# Reading a minibinder interface on a LytTR-type domain

A tyrosine on one of the target's strands marks this site, with a phenylalanine and a valine nearby and charged residues around them. The target is an HTH LytTR-type domain-containing protein from Eubacteriales, possibly just one domain of it, and the binder is a helical miniprotein of 70 residues. Every structure and binding effect here is computed, not measured.

Target sequence: MNVIVEEQEDLIEDQVVIYCREENQEIRKIKGFIKNINTKLCTSLDFKKVMITPDEIYYIESVDKKTFVYIKDKVLECSLKLYEIEDRFKEFSFFRANKSTIVNVMYIKDINILLNRNLLVTLESKEKITISRRNVKDFRKLIGWE

Starting binder: HLTREEVEELLKQAAKGDDPRHFAQGVFRPVRFYLRVGTPREEIIQQAIRGFGISRELAEEVVSLLEREQ

Predicted structure:
């Protein structure tokens, strides 16, 4: 893959153009990364604001009207509701697993089918998340299982 | 030592929303996470108190339970 950078003083804003034969998985990852550079989520821990990028997030859970964001070694608080986070990061690998949980598909390690046809995903953090039966079809499309 | 069922019941009683069972499970997840990543015990207790508004005594019981279940 060739990468070319040309500086042009008269641009109003920086641009990225991708020439490819097909928008495959590799190209989608590149596109998602470029969009994430300028998108951050404001969270808090111990009275200070912590700005994170969505690729740092394992999953997000709403508990008792509070939003908790799980990263590698911390649980952070966020003032946004789950639907607001979904809207902000539409083109990222977040998936609404159920009414209270958004999972980052990039961190799923394995998937088990439960007797009630829910899915149980295990993340690299070893946490287990249930994907509700009504969301399973969309999940399979997202990960290319269908 | 309190049983898992006793701790769950105390957490359900501490819930302020309309889904006490979900609250109880929602407290277990971050505590289990912090234990797994090796966070010092006192820090886990403080995070549980601040994040979920539970008493220190209940936070200690949650941590002790999950330590035994590891």
């Amino acid at each position: 893959m060739n990468v070319i950078v040309e500086e042009q003083e008269d641009l109003i804003e920086d641009q990225v153009v991708i020439y490819c034969r097909e928008e495959n998985q590799e190209i989608r990852k590149i596109k998602g990364f470029i969009k994430n550079i300028n998108t951050k989520l404001c969270t808090s821990l111990d009275f200070k604001k912590v700005m994170i990028t969505p690729d740092e997030i394992y999953y997000i859970e709403s508990v008792d009207k509070k939003t908790f964001v799980y990263i590698k070694d911390k649980v952070l608080e966020c003032s946004l509701k789950l639907y607001e986070i979904e809207d902000r990061f539409k083109e990222f690998s977040f998936f609404r697993a159920n009414k209270s949980t958004i999972v980052n598909v990039m961190y799923i390690k394995d998937i088990n089918i439960l007797l009630n046809r829910n899915l149980l995903v295990t993340l690299e953090s070893k946490e287990k998340i249930t994907i509700s039966r009504r969301n399973v079809k969309d999940f399979r499309k997202l990960i290319g299982w269908e | 030592h309190l049983t898992r069922e006793e701790v769950e019941e105390l957490l359900k009683q501490a819930a302020k929303g309309d889904d006490p069972r979900h609250f109880a499970q929602g407290v277990f997840r971050p505590v289990r996470f912090y234990l797994r990543v090796g966070t010092p015990r006192e820090e886990i207790i403080q995070q549980a108190i601040r994040g979920f508004g539970i008493s220190r005594e209940l936070a200690e019981e949650v941590v002790s339970l999950l330590e035994r279940e590891q």

Each mutant carries one replacement in the binder and is compared with the template, the best design so far.

## Helix 2 against the target's strands

Does F33H favour binding or disfavour it?

Prediction: Neither, it seems. Binder F33 packs on target Y70, D73, K74 and V75. Histidine keeps the Y70 and V75 contacts and hydrogen-bonds to the backbone of target I71 and K72, while binder V37 settles against target D73. The gains may simply offset the lost packing, and the template stays.

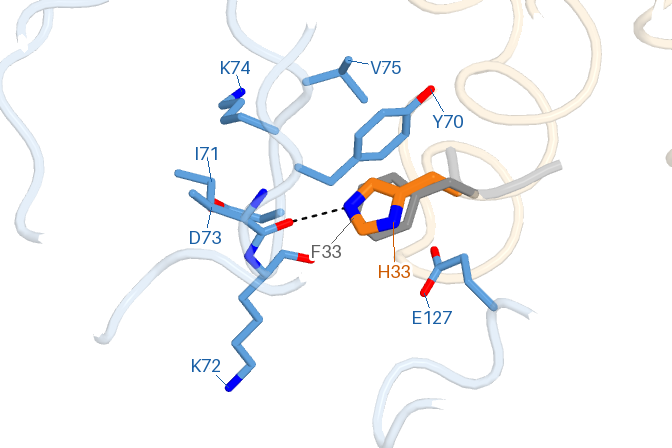
F33H near target Y70, I71, K72 and V75, with the old side chain gray, the new one orange and target residues blue. In every panel, a dashed line is a polar contact in that particular model; the text goes by what most predictions agree on, which may be fewer bonds.

Is binding increased, decreased or unchanged by F33A?

Prediction: Decreased. The mutant has no reliable modelled pose. Alanine lacks the flat ring that phenylalanine and histidine both lay against target Y70 and V75, which suggests that this patch needs covering.

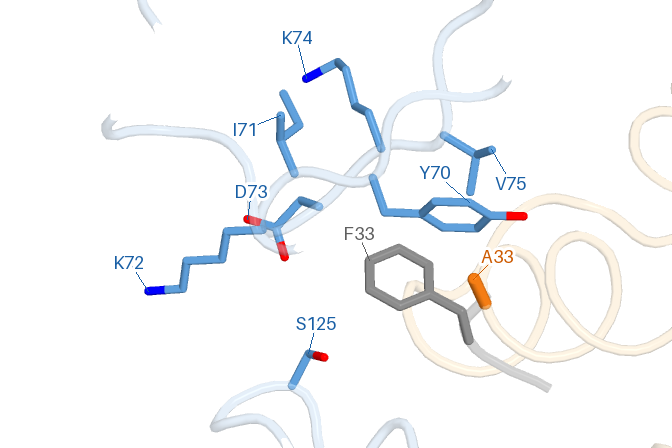
F33A near target Y70, K74 and V75.

## Helices 3 and 4

How would you characterise the impact of R50N on the bound state?

Prediction: The bound state is essentially unaltered. Binder R50, in helix 3, forms a salt bridge with target D46, whereas asparagine only grazes target D46, F47 and K66. Binder K16 gains a backbone hydrogen bond to target D64. The salt bridge appears dispensable.

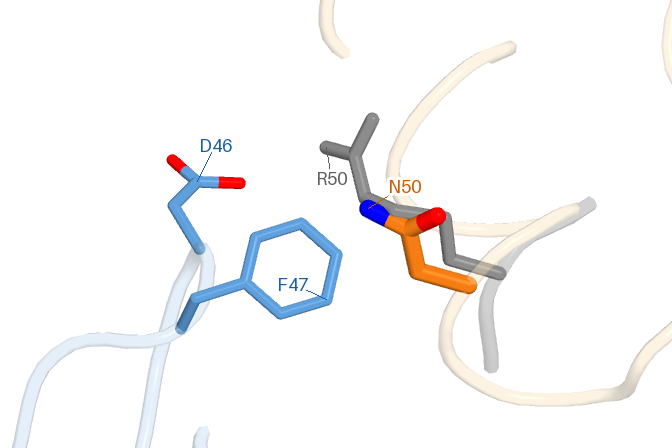
R50N near target D46 and F47.

After S64R, does the binder attach better than before?

Prediction: No, about as before. Neither serine nor arginine at this helix 4 position makes lasting contact with the target, so the added charge has no evident partner there.

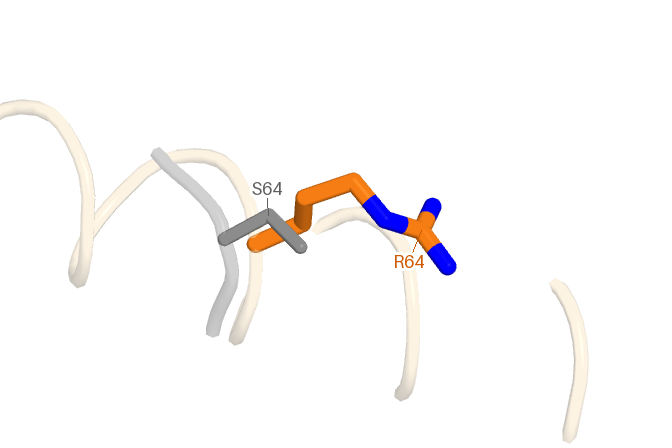
S64R, with no target residue close enough to be drawn.

## Helix 2 and the loop before it

What is the binding consequence of V37A?

Prediction: Enhanced binding. Binder V37, in helix 2, only brushes target K72 and D73. Alanine packs on D73, and binder F33 now also reaches target Y58. A smaller side chain that suits helices may let helix 2 sit more snugly against the target. This mutant becomes the template.

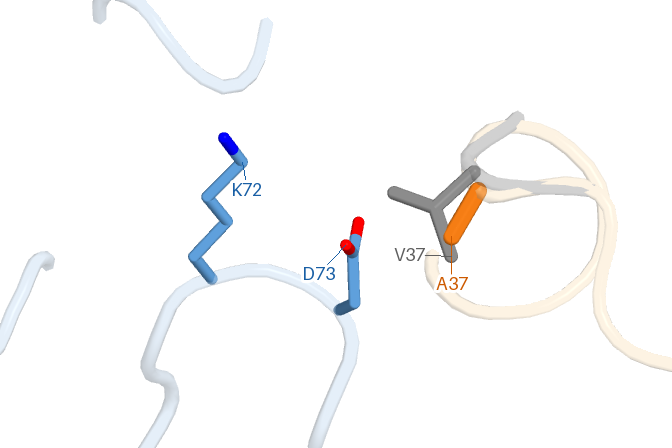
V37A near target K72 and D73.

Does D19Y favour binding or disfavour it?

Prediction: Strongly disfavours it. No dependable pose emerges for the mutant. Binder D19 lies in a loop and has no persistent target partner, so contacts do not explain the result. Aspartate may help shape the loop in a way tyrosine cannot.

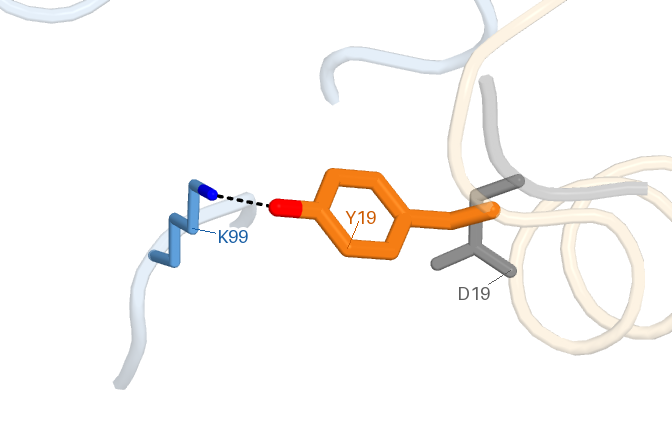
D19Y near target K99.

With A37 in the template, is binding increased, decreased or unchanged by F33H?

Prediction: Increased. Here binder F33 packs on target Y58, Y70, D73, K74, V75 and E127. Histidine gives up D73 and E127, keeps the rest, and hydrogen-bonds to the backbone of target I71 and K74. Binder R32 gains a salt bridge with target E127, and binder R29 shifts its packing from target Y59 to E127.

The same replacement made no clear difference alongside V37. Alanine at binder position 37 may therefore position the polar ring so that it can both pack and hydrogen-bond well. The template now carries V37A + F33H.

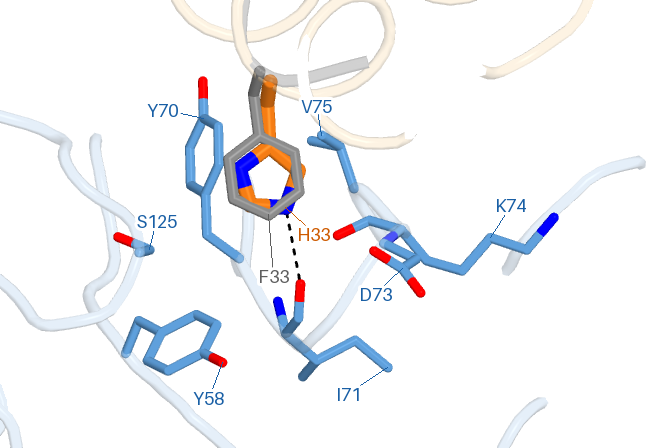
F33H in the A37 template, near target Y58, Y70, I71, K74 and V75.

How does R32A affect the bound state?

Prediction: The bound state is destabilised. Binder R32, in helix 2, pairs with target E127, while alanine makes no stable contact. Binder R36 gains a hydrogen bond to the backbone of target S125, but this apparently cannot make up for the missing charge pair.

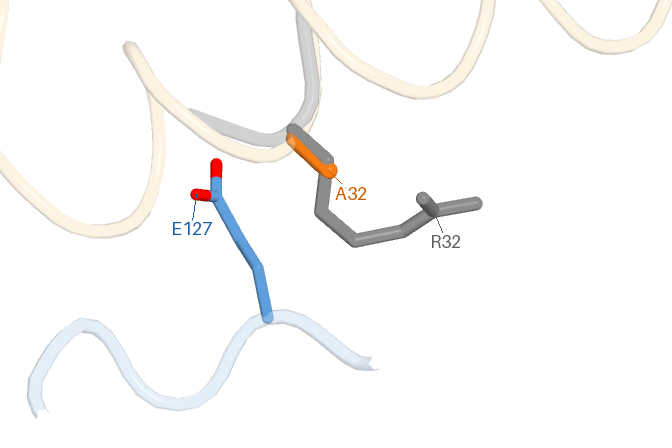
R32A near target E127.

## Helices 2 and 3 and their flanking loops

After Q47Y, does the binder attach better than before?

Prediction: No, it attaches much less well. Binder Q47, in helix 3, hydrogen-bonds to target D46, whereas tyrosine only skims target F68 and V75. The binder also loses the G17 backbone bond to target D64, the E43 salt bridge to target K74 and the F52 packing on target V63. Such scattered losses suggest that the binder shifts when this polar link goes.

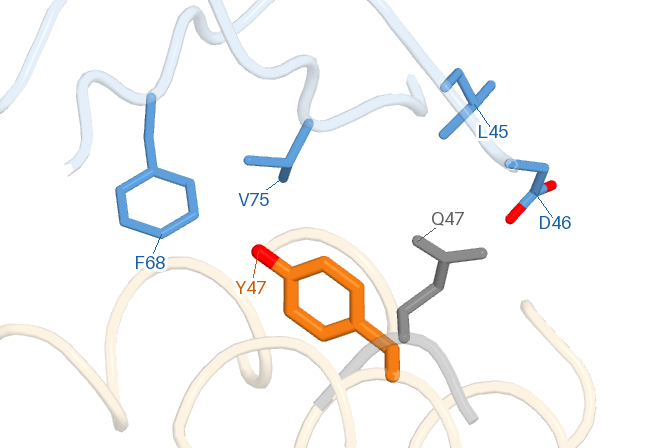
Q47Y near target L45, D46, F68 and V75.

What does G26P mean for binding?

Prediction: Greatly reduced binding. Binder G26 sits within helix 2, in faint contact with target V63, and the mutant cannot be placed with confidence. Proline lacks a backbone NH and adds a rigid ring, so it may distort the helix or crowd the target.

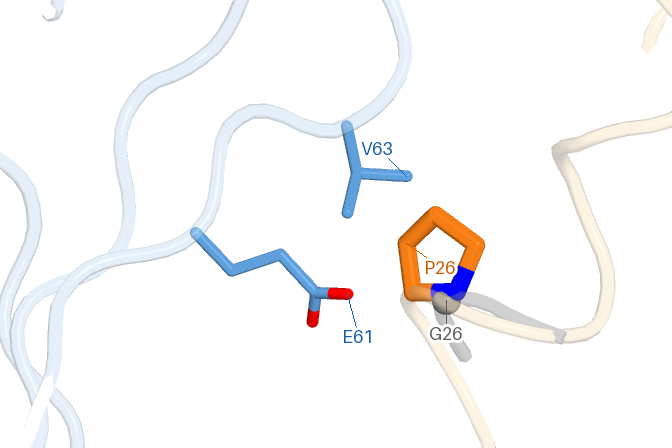
G26P laid onto the earlier design's pose, near target E61 and V63.

Does T39E favour binding or disfavour it?

Prediction: Strongly disfavours it. Binder T39, in the loop after helix 2, has only glancing contact with target D73, and glutamate does no more with target K74. The salt bridge from binder E43 to K74 disappears. Extra negative charge near target D73 and binder E43 may be unwelcome, though these slight contacts explain little of so large an effect.

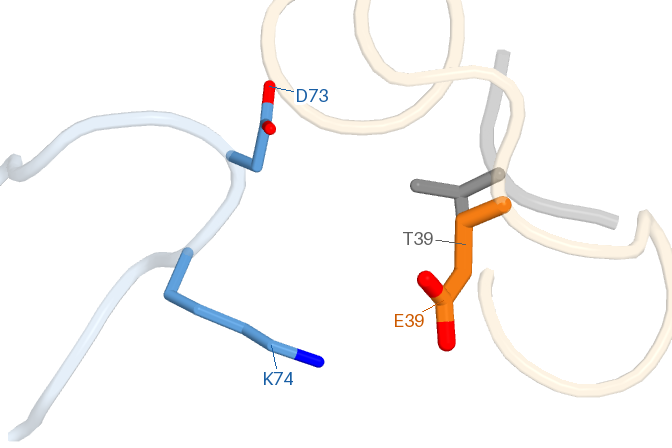
T39E near target D73 and K74.

Is binding increased, decreased or unchanged by F52T?

Prediction: Decreased. Binder F52, in helix 3, packs on target V63 and F68, but the small, polar threonine holds neither. Binder H22 trades its hydrogen bond to target S100 for contacts with target E61 and S62, and binder E43 loses its bridge to target K74. Uncovering the hydrophobic patch is the likely main cost.

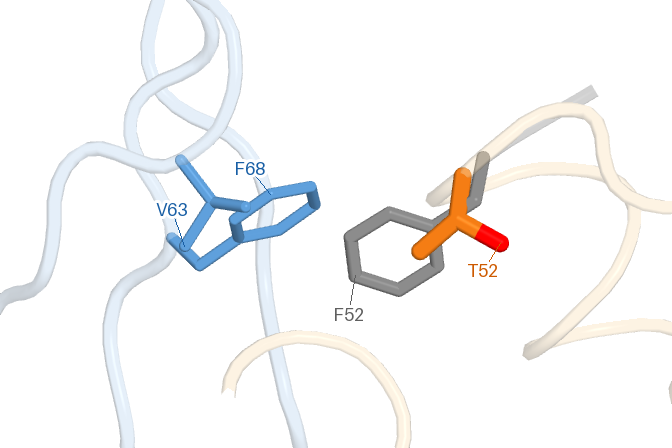
F52T near target V63 and F68.

How would you describe the bound state after K16W?

Prediction: The bound state is strongly destabilised. At this loop position, lysine and tryptophan alike make only marginal contact with target D64. Elsewhere, binder H22 loses its bond to target S100, and binder H33 its packing on target K74. The local contacts give no clear cause, but a bulky, uncharged ring may disturb a loop that faces an acidic residue.

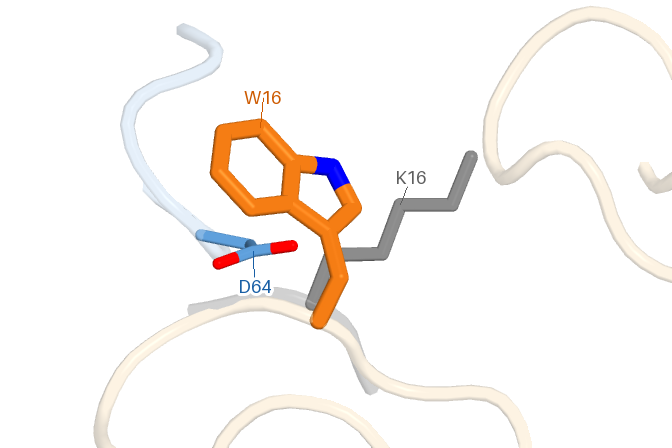
K16W near target D64.

After Q47L, does the binder attach better than before?

Prediction: No, it attaches much less well. Leucine is close to glutamine in size but cannot hydrogen-bond to target D46, and scarcely meets it. Binder E43 again loses target K74, and binder H22 exchanges packing on target V63 for a bond to the backbone of target S62. Together with Q47Y, this points to a need for a well-placed polar group at binder position 47.

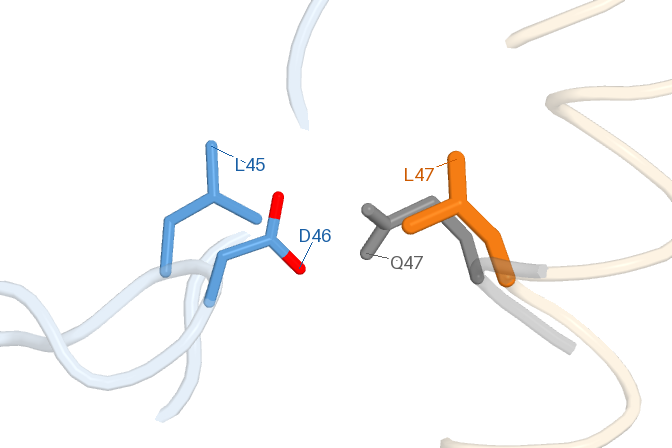
Q47L near target L45 and D46.

## The target-facing sides of helices 2 and 3

What is the binding consequence of R29K?

Prediction: Essentially unaltered binding. Binder R29, in helix 2, forms salt bridges with target E61 and E127, packs on E127 and hydrogen-bonds to the backbone of target K128. Lysine engages only E61, by packing and a salt bridge. That seems sufficient, perhaps because binder R32 and R36 also serve E127. The template keeps R29.

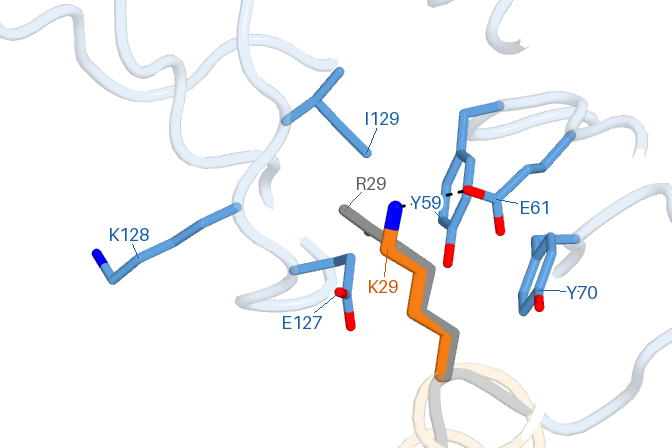
R29K near target E61, E127 and K128.

Does R50V favour binding or disfavour it?

Prediction: Neither, it seems. Valine gives up the salt bridge from binder R50 to target D46 and only grazes target K66. As with asparagine, little changes, possibly because an exposed salt bridge gains little over contact with water.

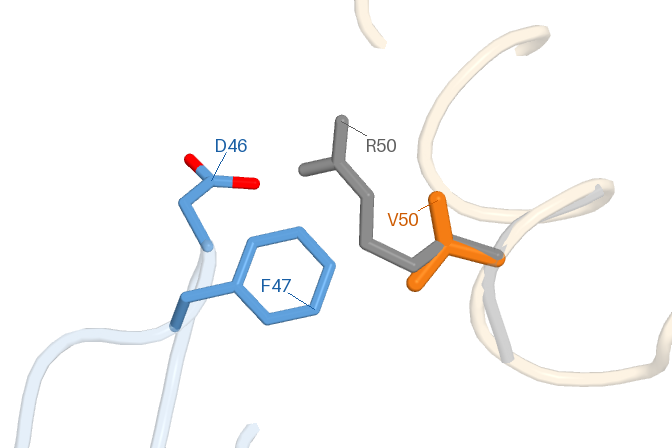
R50V near target D46 and F47.

Is binding increased, decreased or unchanged by P30F?

Prediction: Greatly increased. Binder P30, in helix 2, packs on target Y70 and V75. Phenylalanine keeps V75, reaches target F68 and hydrogen-bonds through its backbone to Y70. Binder K16 gains a backbone bond to target D64 and binder H22 a bond to target E61, while binder R29 loses its salt bridge to target E127 and its bond to target K128.

The large ring probably covers the hydrophobic surface better, and removing proline restores a backbone NH and may relax the helix. This mutant does not separate those effects. It becomes the template.

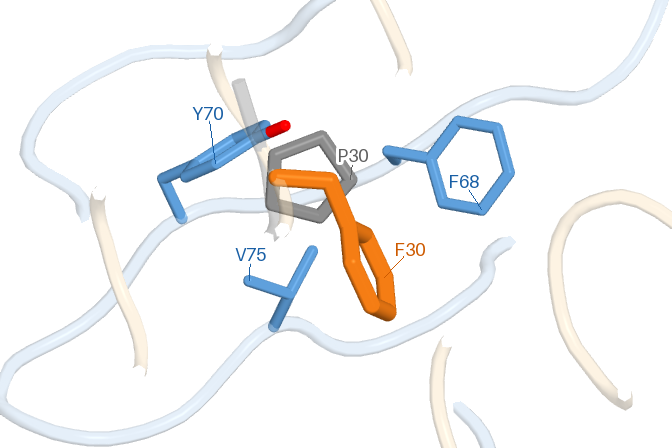
P30F near target F68, Y70 and V75.

## The whole interface

The best design carries P30F + H33 and A37 from the earlier F33H and V37A replacements. It is predicted to bind far better than the starting binder, with a confidently modelled interface.

Final binder: HLTREEVEELLKQAAKGDDPRHFAQGVFRFVRHYLRAGTPREEIIQQAIRGFGISRELAEEVVSLLEREQ

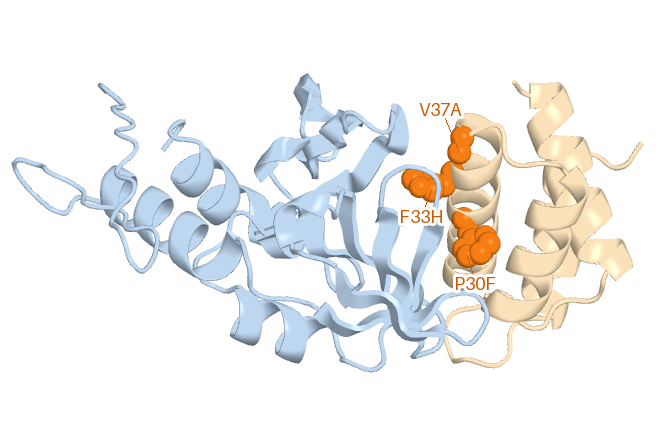
The final complex, with the target pale blue, the binder pale orange and the side chains changed by P30F + F33H + V37A as orange spheres.

The predictions favour rings over the target's hydrophobic strand surface: binder F30 on target F68 and V75, and binder F52 on target V63 and F68. Binder position 33 wants a ring against target Y70 and V75. Histidine, which also bonds to the target backbone, is preferred there once a small alanine occupies binder position 37. Binder F23 and Y34 add packing but remain untested.

Among polar contacts, the predictions favour binder Q47 facing target D46 and the positive R32 facing target E127. Binder position 29 accepts arginine or lysine opposite target E61, and binder positions 50 and 64 tolerate the replacements tried.

They disfavour small side chains at binder positions 32, 33 and 52, tyrosine or leucine at 47, and proline at 26 or 30 in helix 2. They also argue against bulky aromatics at loop positions 16 and 19 and glutamate at 39, even though these residues make little direct contact with the target.